Client: The target is an SRPBCC family protein from a Chloroflexota bacterium: MHIVHVATVTDTFRSAPDRIYRVLKGVAEGHGGELEWAEVIDRTGDRLLCDFWTEIQLARGHSFRFRTRETVELDPPFQLHYRHRSGPSRGLAETISIGAASSGLARVTYRAFYASPRRPFSLLFAFFAKPVAHLFMRAHYRELRRSVERSR

The starting minibinder is: MKLFILIFILTFDFIDKIEANGDTKEEQKKRAKEYVDQLKELAAIVAPDDKDKQEKSVSSFESNLSFVIAN

Co-folded model of the target and the binder:
Amino acid sequence: MHIVHVATVTDTFRSAPDRIYRVLKGVAEGHGGELEWAEVIDRTGDRLLCDFWTEIQLARGHSFRFRTRETVELDPPFQLHYRHRSGPSRGLAETISIGAASSGLARVTYRAFYASPRRPFSLLFAFFAKPVAHLFMRAHYRELRRSVERSR
Amino acid sequence: MKLFILIFILTFDFIDKIEANGDTKEEQKKRAKEYVDQLKELAAIVAPDDKDKQEKSVSSFESNLSFVIAN
């Protein structure tokens, strides 16, 4: 089994790092978001088993909705680790790392890695997935920014 | 974080469909255009203000499906 890097996406937020961590932890614990929300299936300490739902509203009242089952390892104070357990994305691992940047700013780094022993496409698929990950991760960062920067 | 899972979903659904239907190479190309158009619509909804990234993502996904067809 080989692990292939898919994407690294970094952005800066006008927020303290611990506020960003609390928002992301809250989403994983079922206190989240418009674009993505979670249902906690099981919990052992800092390890959650979650179903994440994502819904995109299309034209003419249709929507595109999907579910992913993931373990979330809470790594306080500034990291979260996600591992996809089933479905088409099984073998995807994601990490969010939060650090202080300049005064009043935090840097958030998303990293995605993919491993699949069952598919001949894993290396080339990860290569072609990279621009898509960058595009779609910006939508998630937009939602996060709304949650952490709304004061002022 | 989960939005880019769409590329996994669409790619594996495409593979399943072309195998189930026994598509010829021409039929596979026609079907691939339908999946590329679907990603294009989703990208425009999700990131409407970033046309350059939309185009890069759509082109990369199209290349992904072309690779699937070739193999």

Consultant: All structures and outcomes here are computed predictions, with no binding measurements behind them.

Client: What does Leu3Phe/Lys53Phe do? The binder's Leu3, in helix 1, touches the target's Leu35, Thr54, Ile56 and Phe136. Lys53, in helix 3, lies against the like-charged target Arg138.

Consultant: Predicted affinity falls sharply, and the starting design stays the template. The variant cannot be placed reliably on the target, so this trial cannot show which ring is responsible.

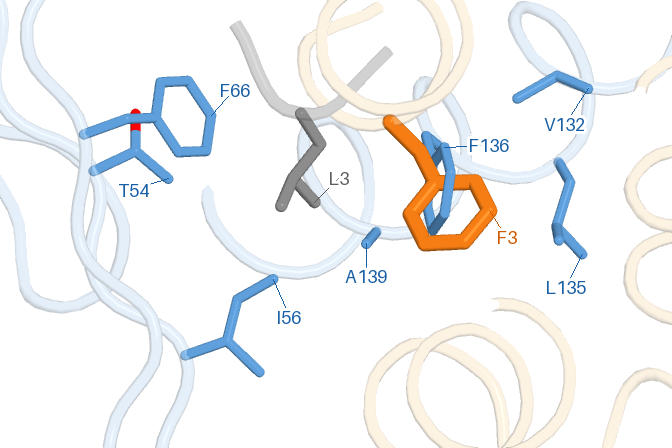
Leu3Phe overlaid on the template's pose near target Thr54, Ile56 and Phe136, with the old side chain gray, the new orange and target residues blue. Each close-up shows one of several predicted models, with close polar atoms joined by dashes; the description keeps to bonds found in a majority of the models.

Client: And Lys53Asp/Asn64Lys? This reverses the charge beside Arg138, while Asn64, also in helix 3, touches target Phe125 and Phe128.

Consultant: Predicted binding is reduced. Asp53 forms a salt bridge with Arg138, and Lys64 hydrogen-bonds to the target's Phe127 backbone, but helix 1 contacts rearrange. That disturbance may outweigh the new polar bonds.

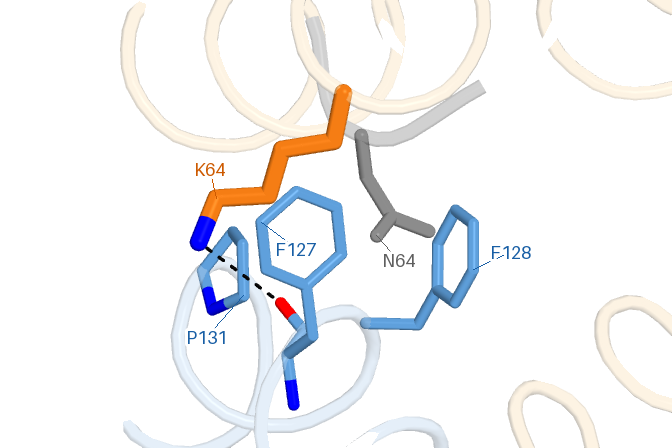
Asn64Lys near target Phe127, Phe128 and Pro131, with the template overlaid on the variant's pose.

Client: What about Leu3Phe alone, at the spot between Ile56 and Phe136?

Consultant: It underperforms in silico. The ring reaches target His140 but loses Ile56, suggesting that a branched leucine fits this space better.

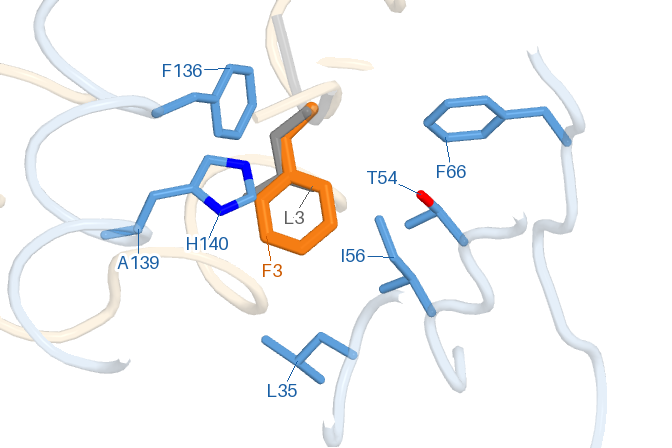
Leu3Phe among target Leu35, Thr54, Ile56, Phe136 and His140.

Client: How does Asp50Ala/Lys53Ala fare? Asp50, in a binder loop, only grazes Arg138, Lys53's neighbor.

Consultant: The calculation disfavors it. Ala50 and Ala53 merely brush target Arg138 and Leu135, respectively, and binder Leu3 loses Leu35 and Thr54. Any relief from charge repulsion apparently fails to offset the lost packing.

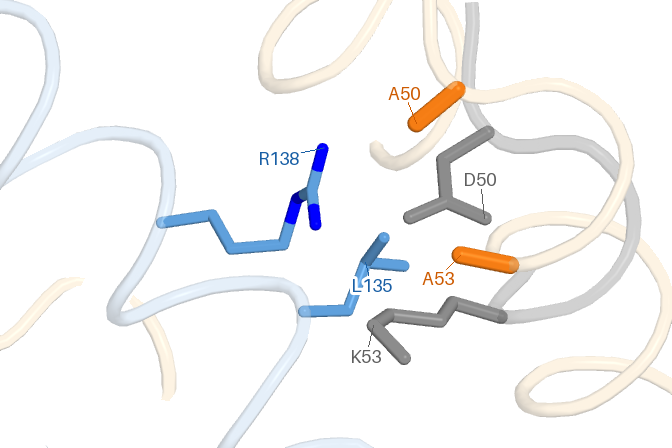
Asp50Ala/Lys53Ala beside target Leu135 and Arg138.

Client: What happens with Asn64Thr, against Phe125 and Phe128?

Consultant: Predicted affinity drops steeply. Thr64 keeps Phe125 but loses Phe128. Threonine branches close to the backbone and may sit awkwardly in this helix, though the contacts hardly explain so large an effect.

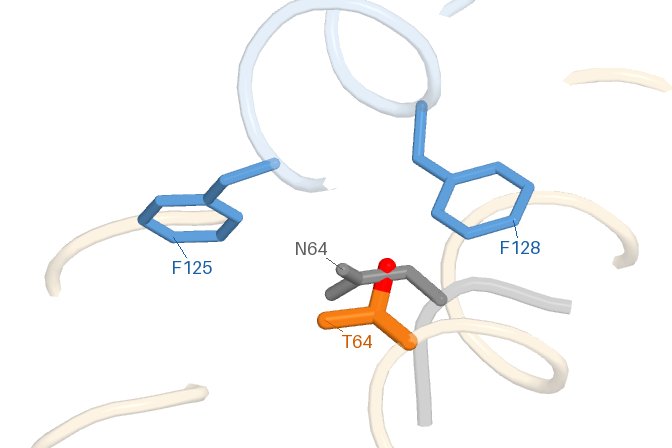
Asn64Thr beside target Phe125 and Phe128.

Client: And Leu39Ile? Leu39, in the binder's helix 2, rests against target Phe136.

Consultant: Predicted binding is reduced. Ile39 makes no lasting contact with the target. It is the same size as leucine, but its earlier branch probably shortens its reach toward Phe136.

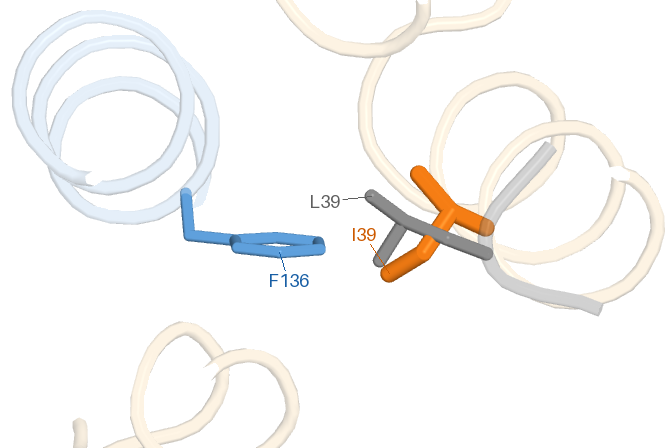
Leu39Ile near target Phe136.

Client: What of Phe8Ile/Ser63Tyr? Phe8, in helix 1, meets target Pro88, Ser89, Leu92, Tyr114 and Phe125. Ser63, in helix 3, touches Phe128.

Consultant: The pair underperforms in silico. Ile8 loses Leu92 and Tyr114, while Tyr63 finds no partner beyond Phe128. Underfilling at position 8 is plausible, but the mutations are not separated.

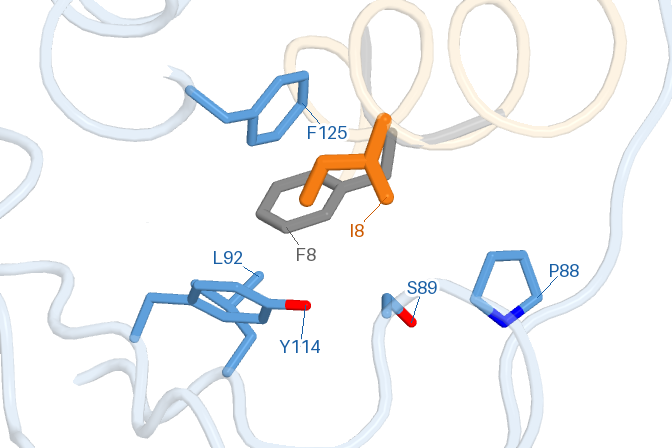
Phe8Ile among target Pro88, Ser89, Leu92, Tyr114 and Phe125.

Client: How about Leu39Phe, again facing Phe136?

Consultant: Predicted affinity rises, and this becomes the template. Phe39 keeps Phe136 and adds target Val132, which binder Phe4 now also touches. Together with the isoleucine result, this suggests that the hydrophobic patch rewards reach.

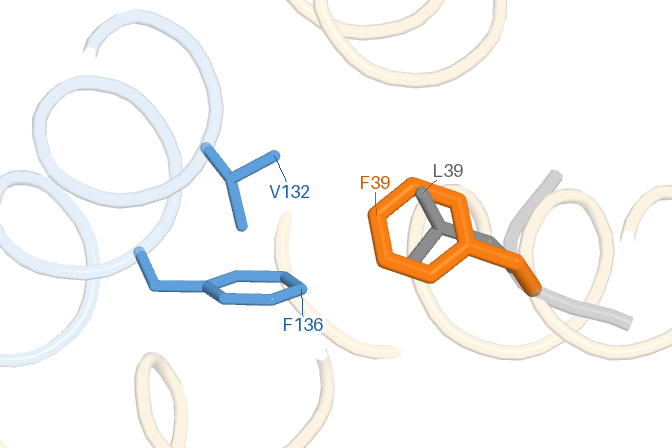
Leu39Phe beside target Val132 and Phe136.

Client: And Phe8Trp/Lys53Leu? Phe8 still sits among Pro88, Ser89, Leu92, Tyr114 and Phe125, while Lys53 now touches Leu135.

Consultant: The calculation favors this pair, and both mutations join the template. Trp8 gives up Pro88 and Leu92, but gains target Ala129 and a hydrogen bond to the Phe125 backbone. Leu53 lies against target His134, Leu135 and Arg138, offering nonpolar surface without a positive charge. Either could contribute.

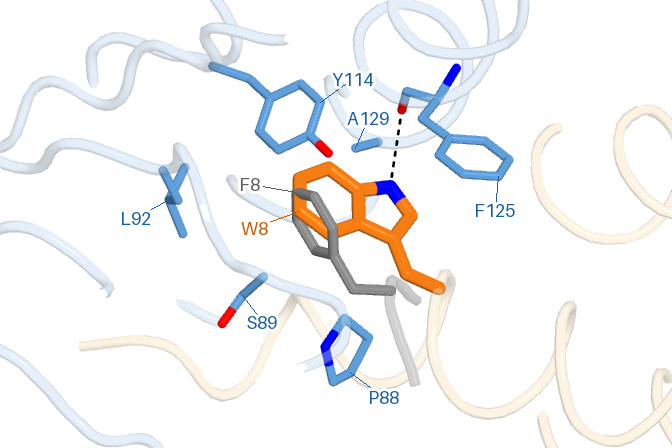
Phe8Trp among target Ser89, Tyr114, Phe125 and Ala129.

Client: What does Trp8Phe/Asn64Leu do? Trp8 has that backbone bond, and Asn64 now touches only Phe128.

Consultant: Predicted binding is reduced. Leu64 touches both Phe125 and Phe128, but Phe8 retains only Phe125 and cannot donate the hydrogen bond. That loss may be the cause, though the leucine's share is unknown.

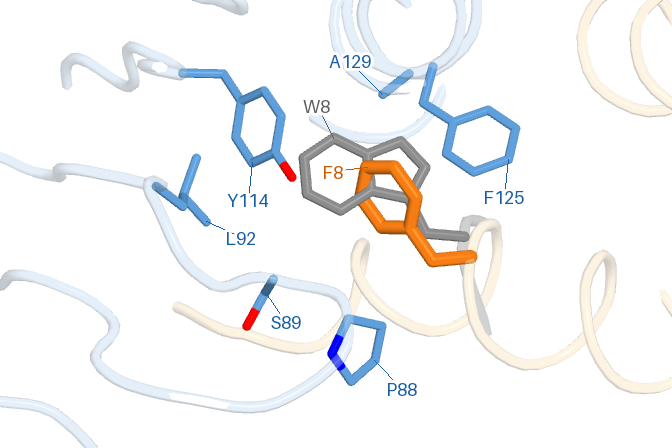
Trp8Phe near target Tyr114, Phe125 and Ala129.

Client: And Trp8Phe alone, where the tryptophan meets Ser89, Tyr114, Phe125 and Ala129?

Consultant: Predicted affinity falls. Phe8 regains Pro88 but lacks the Ala129 contact and the hydrogen bond. Since Leu53 stays in place, this isolates a benefit from tryptophan, probably through its larger ring and indole NH.

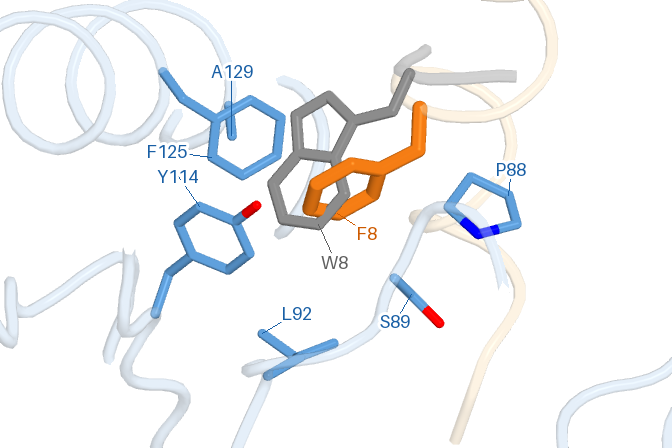
Trp8Phe among target Pro88, Ser89, Tyr114, Phe125 and Ala129.

Client: What about Glu41Lys? Glu41, in helix 2, hydrogen-bonds to the target's Ala59 backbone.

Consultant: Predicted binding is essentially unchanged, so the template keeps Glu41. Lys41 has no persistent target partner, which suggests that the original bond contributes little.

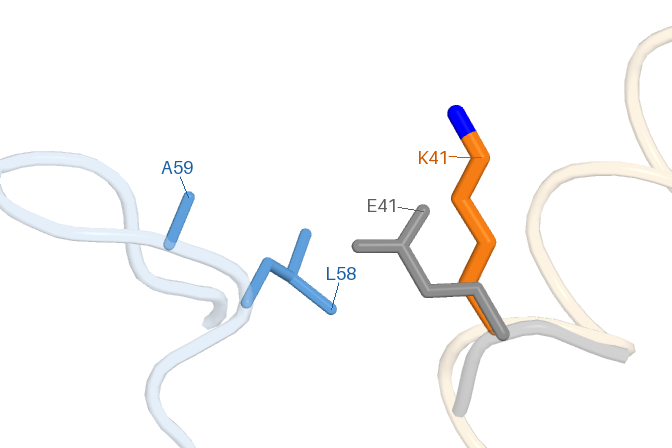
Glu41Lys near target Leu58 and Ala59.

Client: How does Phe12Pro fare? Phe12, in helix 1, touches target Pro88 and Phe125.

Consultant: It is strongly disfavored by the calculation. Pro12 loses both partners, and binder Met1 loses its hold on target Ile96 and Tyr110. Proline lacks a backbone NH and likely distorts the helix, besides removing an aromatic contact.

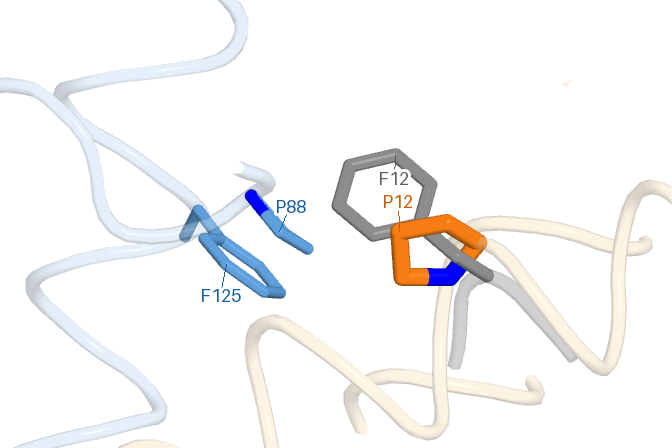
Phe12Pro near target Pro88 and Phe125.

Client: And Glu41Lys/Ser60Thr? Glu41 bonds to Ala59 as before. Ser60, in helix 3, hydrogen-bonds to the target's Phe128 backbone and touches Pro131.

Consultant: Predicted affinity falls sharply, and no dependable binding arrangement emerges. Glu41Lys alone was neutral, so suspicion rests on Thr60, whose extra methyl may crowd a close approach. A combined effect remains possible.

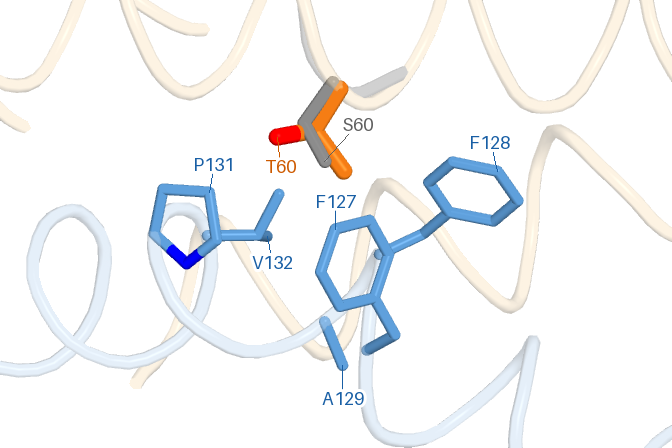
Ser60Thr overlaid on the template's pose near target Phe128, Pro131 and Val132.

Client: What of Met1Arg? At the binder's N-terminus, Met1 touches target Ile96, Tyr110, Met137, His140 and Tyr141, and its backbone hydrogen-bonds to Glu36 and Tyr110.

Consultant: It underperforms in silico. Arg1 forms salt bridges with target Glu36, Glu70 and Glu94, but loses Ile96 and Tyr141, while binder Lys2 loses its bridge to Glu70. Arginine seems to compete for acids that Lys2 already serves, at the expense of hydrophobic packing.

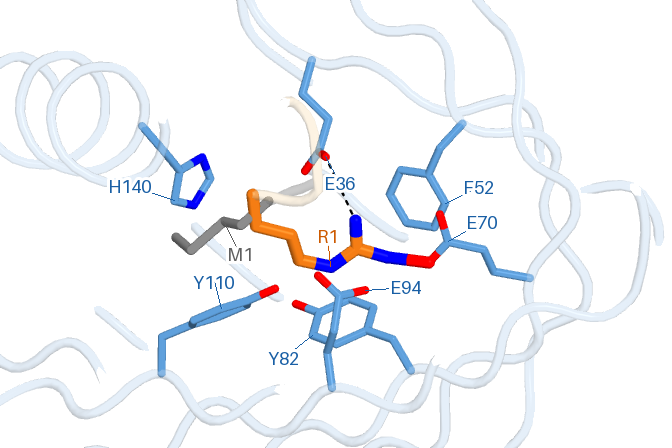
Met1Arg among target Glu36, Glu70, Glu94, Tyr110 and His140.

Client: And Ser57Gly? Ser57, in helix 3, hydrogen-bonds to the target's Pro131 backbone and touches Val132 and Leu135.

Consultant: Predicted binding is improved, and the mutation enters the template. Gly57 only skims those residues, while binder Glu41 and Ile45 gain contacts with target Leu58, Ile56 and Arg142. Removing the side chain may let the helices settle better, though the local contacts do not explain the gain.

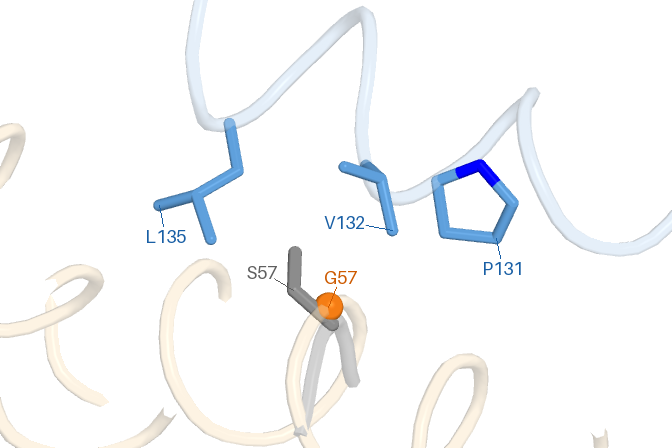
Ser57Gly beside target Pro131, Val132 and Leu135.

Client: Which design is best overall?

Consultant: The one carrying Phe8Trp/Leu39Phe/Lys53Leu/Ser57Gly. It far outperforms the start in silico, with a confidently modelled interface.

Its sequence is: MKLFILIWILTFDFIDKIEANGDTKEEQKKRAKEYVDQFKELAAIVAPDDKDLQEKGVSSFESNLSFVIAN

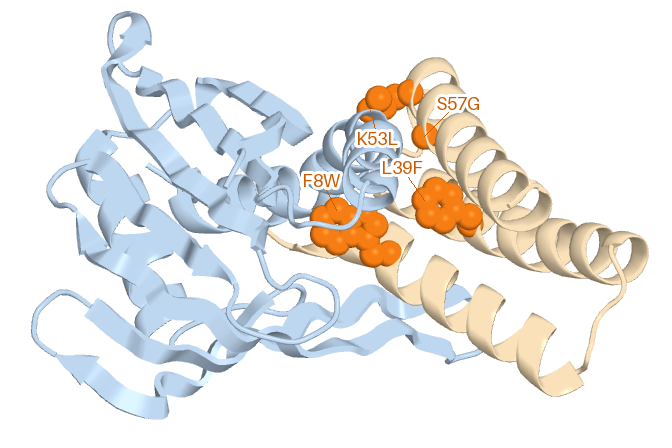
The final complex, with the target pale blue, the binder pale orange and side chains that differ from the start shown as orange spheres.

Client: What does this target want from a binder?

Consultant: The predictions favor a largely hydrophobic interface led by helix 1. Binder Met1 fills a nonpolar site, Lys2 pairs with the target's glutamates, and Leu3, Phe4 and Phe12 supply packing. Position 8 prefers tryptophan, which can both pack and hydrogen-bond at target Phe125. Position 39 prefers phenylalanine, reaching target Val132 and Phe136.

In binder helix 3, they favor glycine at 57 and support keeping Ser60 and Asn64 beside target Phe128. Leu53 appears compatible, but its own benefit is not isolated.

They argue against proline at 12, phenylalanine at 3, isoleucine at 39, and threonine at 64 and probably 60. They also discourage trading packing for charge, as with arginine at position 1: neither variant that introduced a salt-bridging residue raised predicted affinity.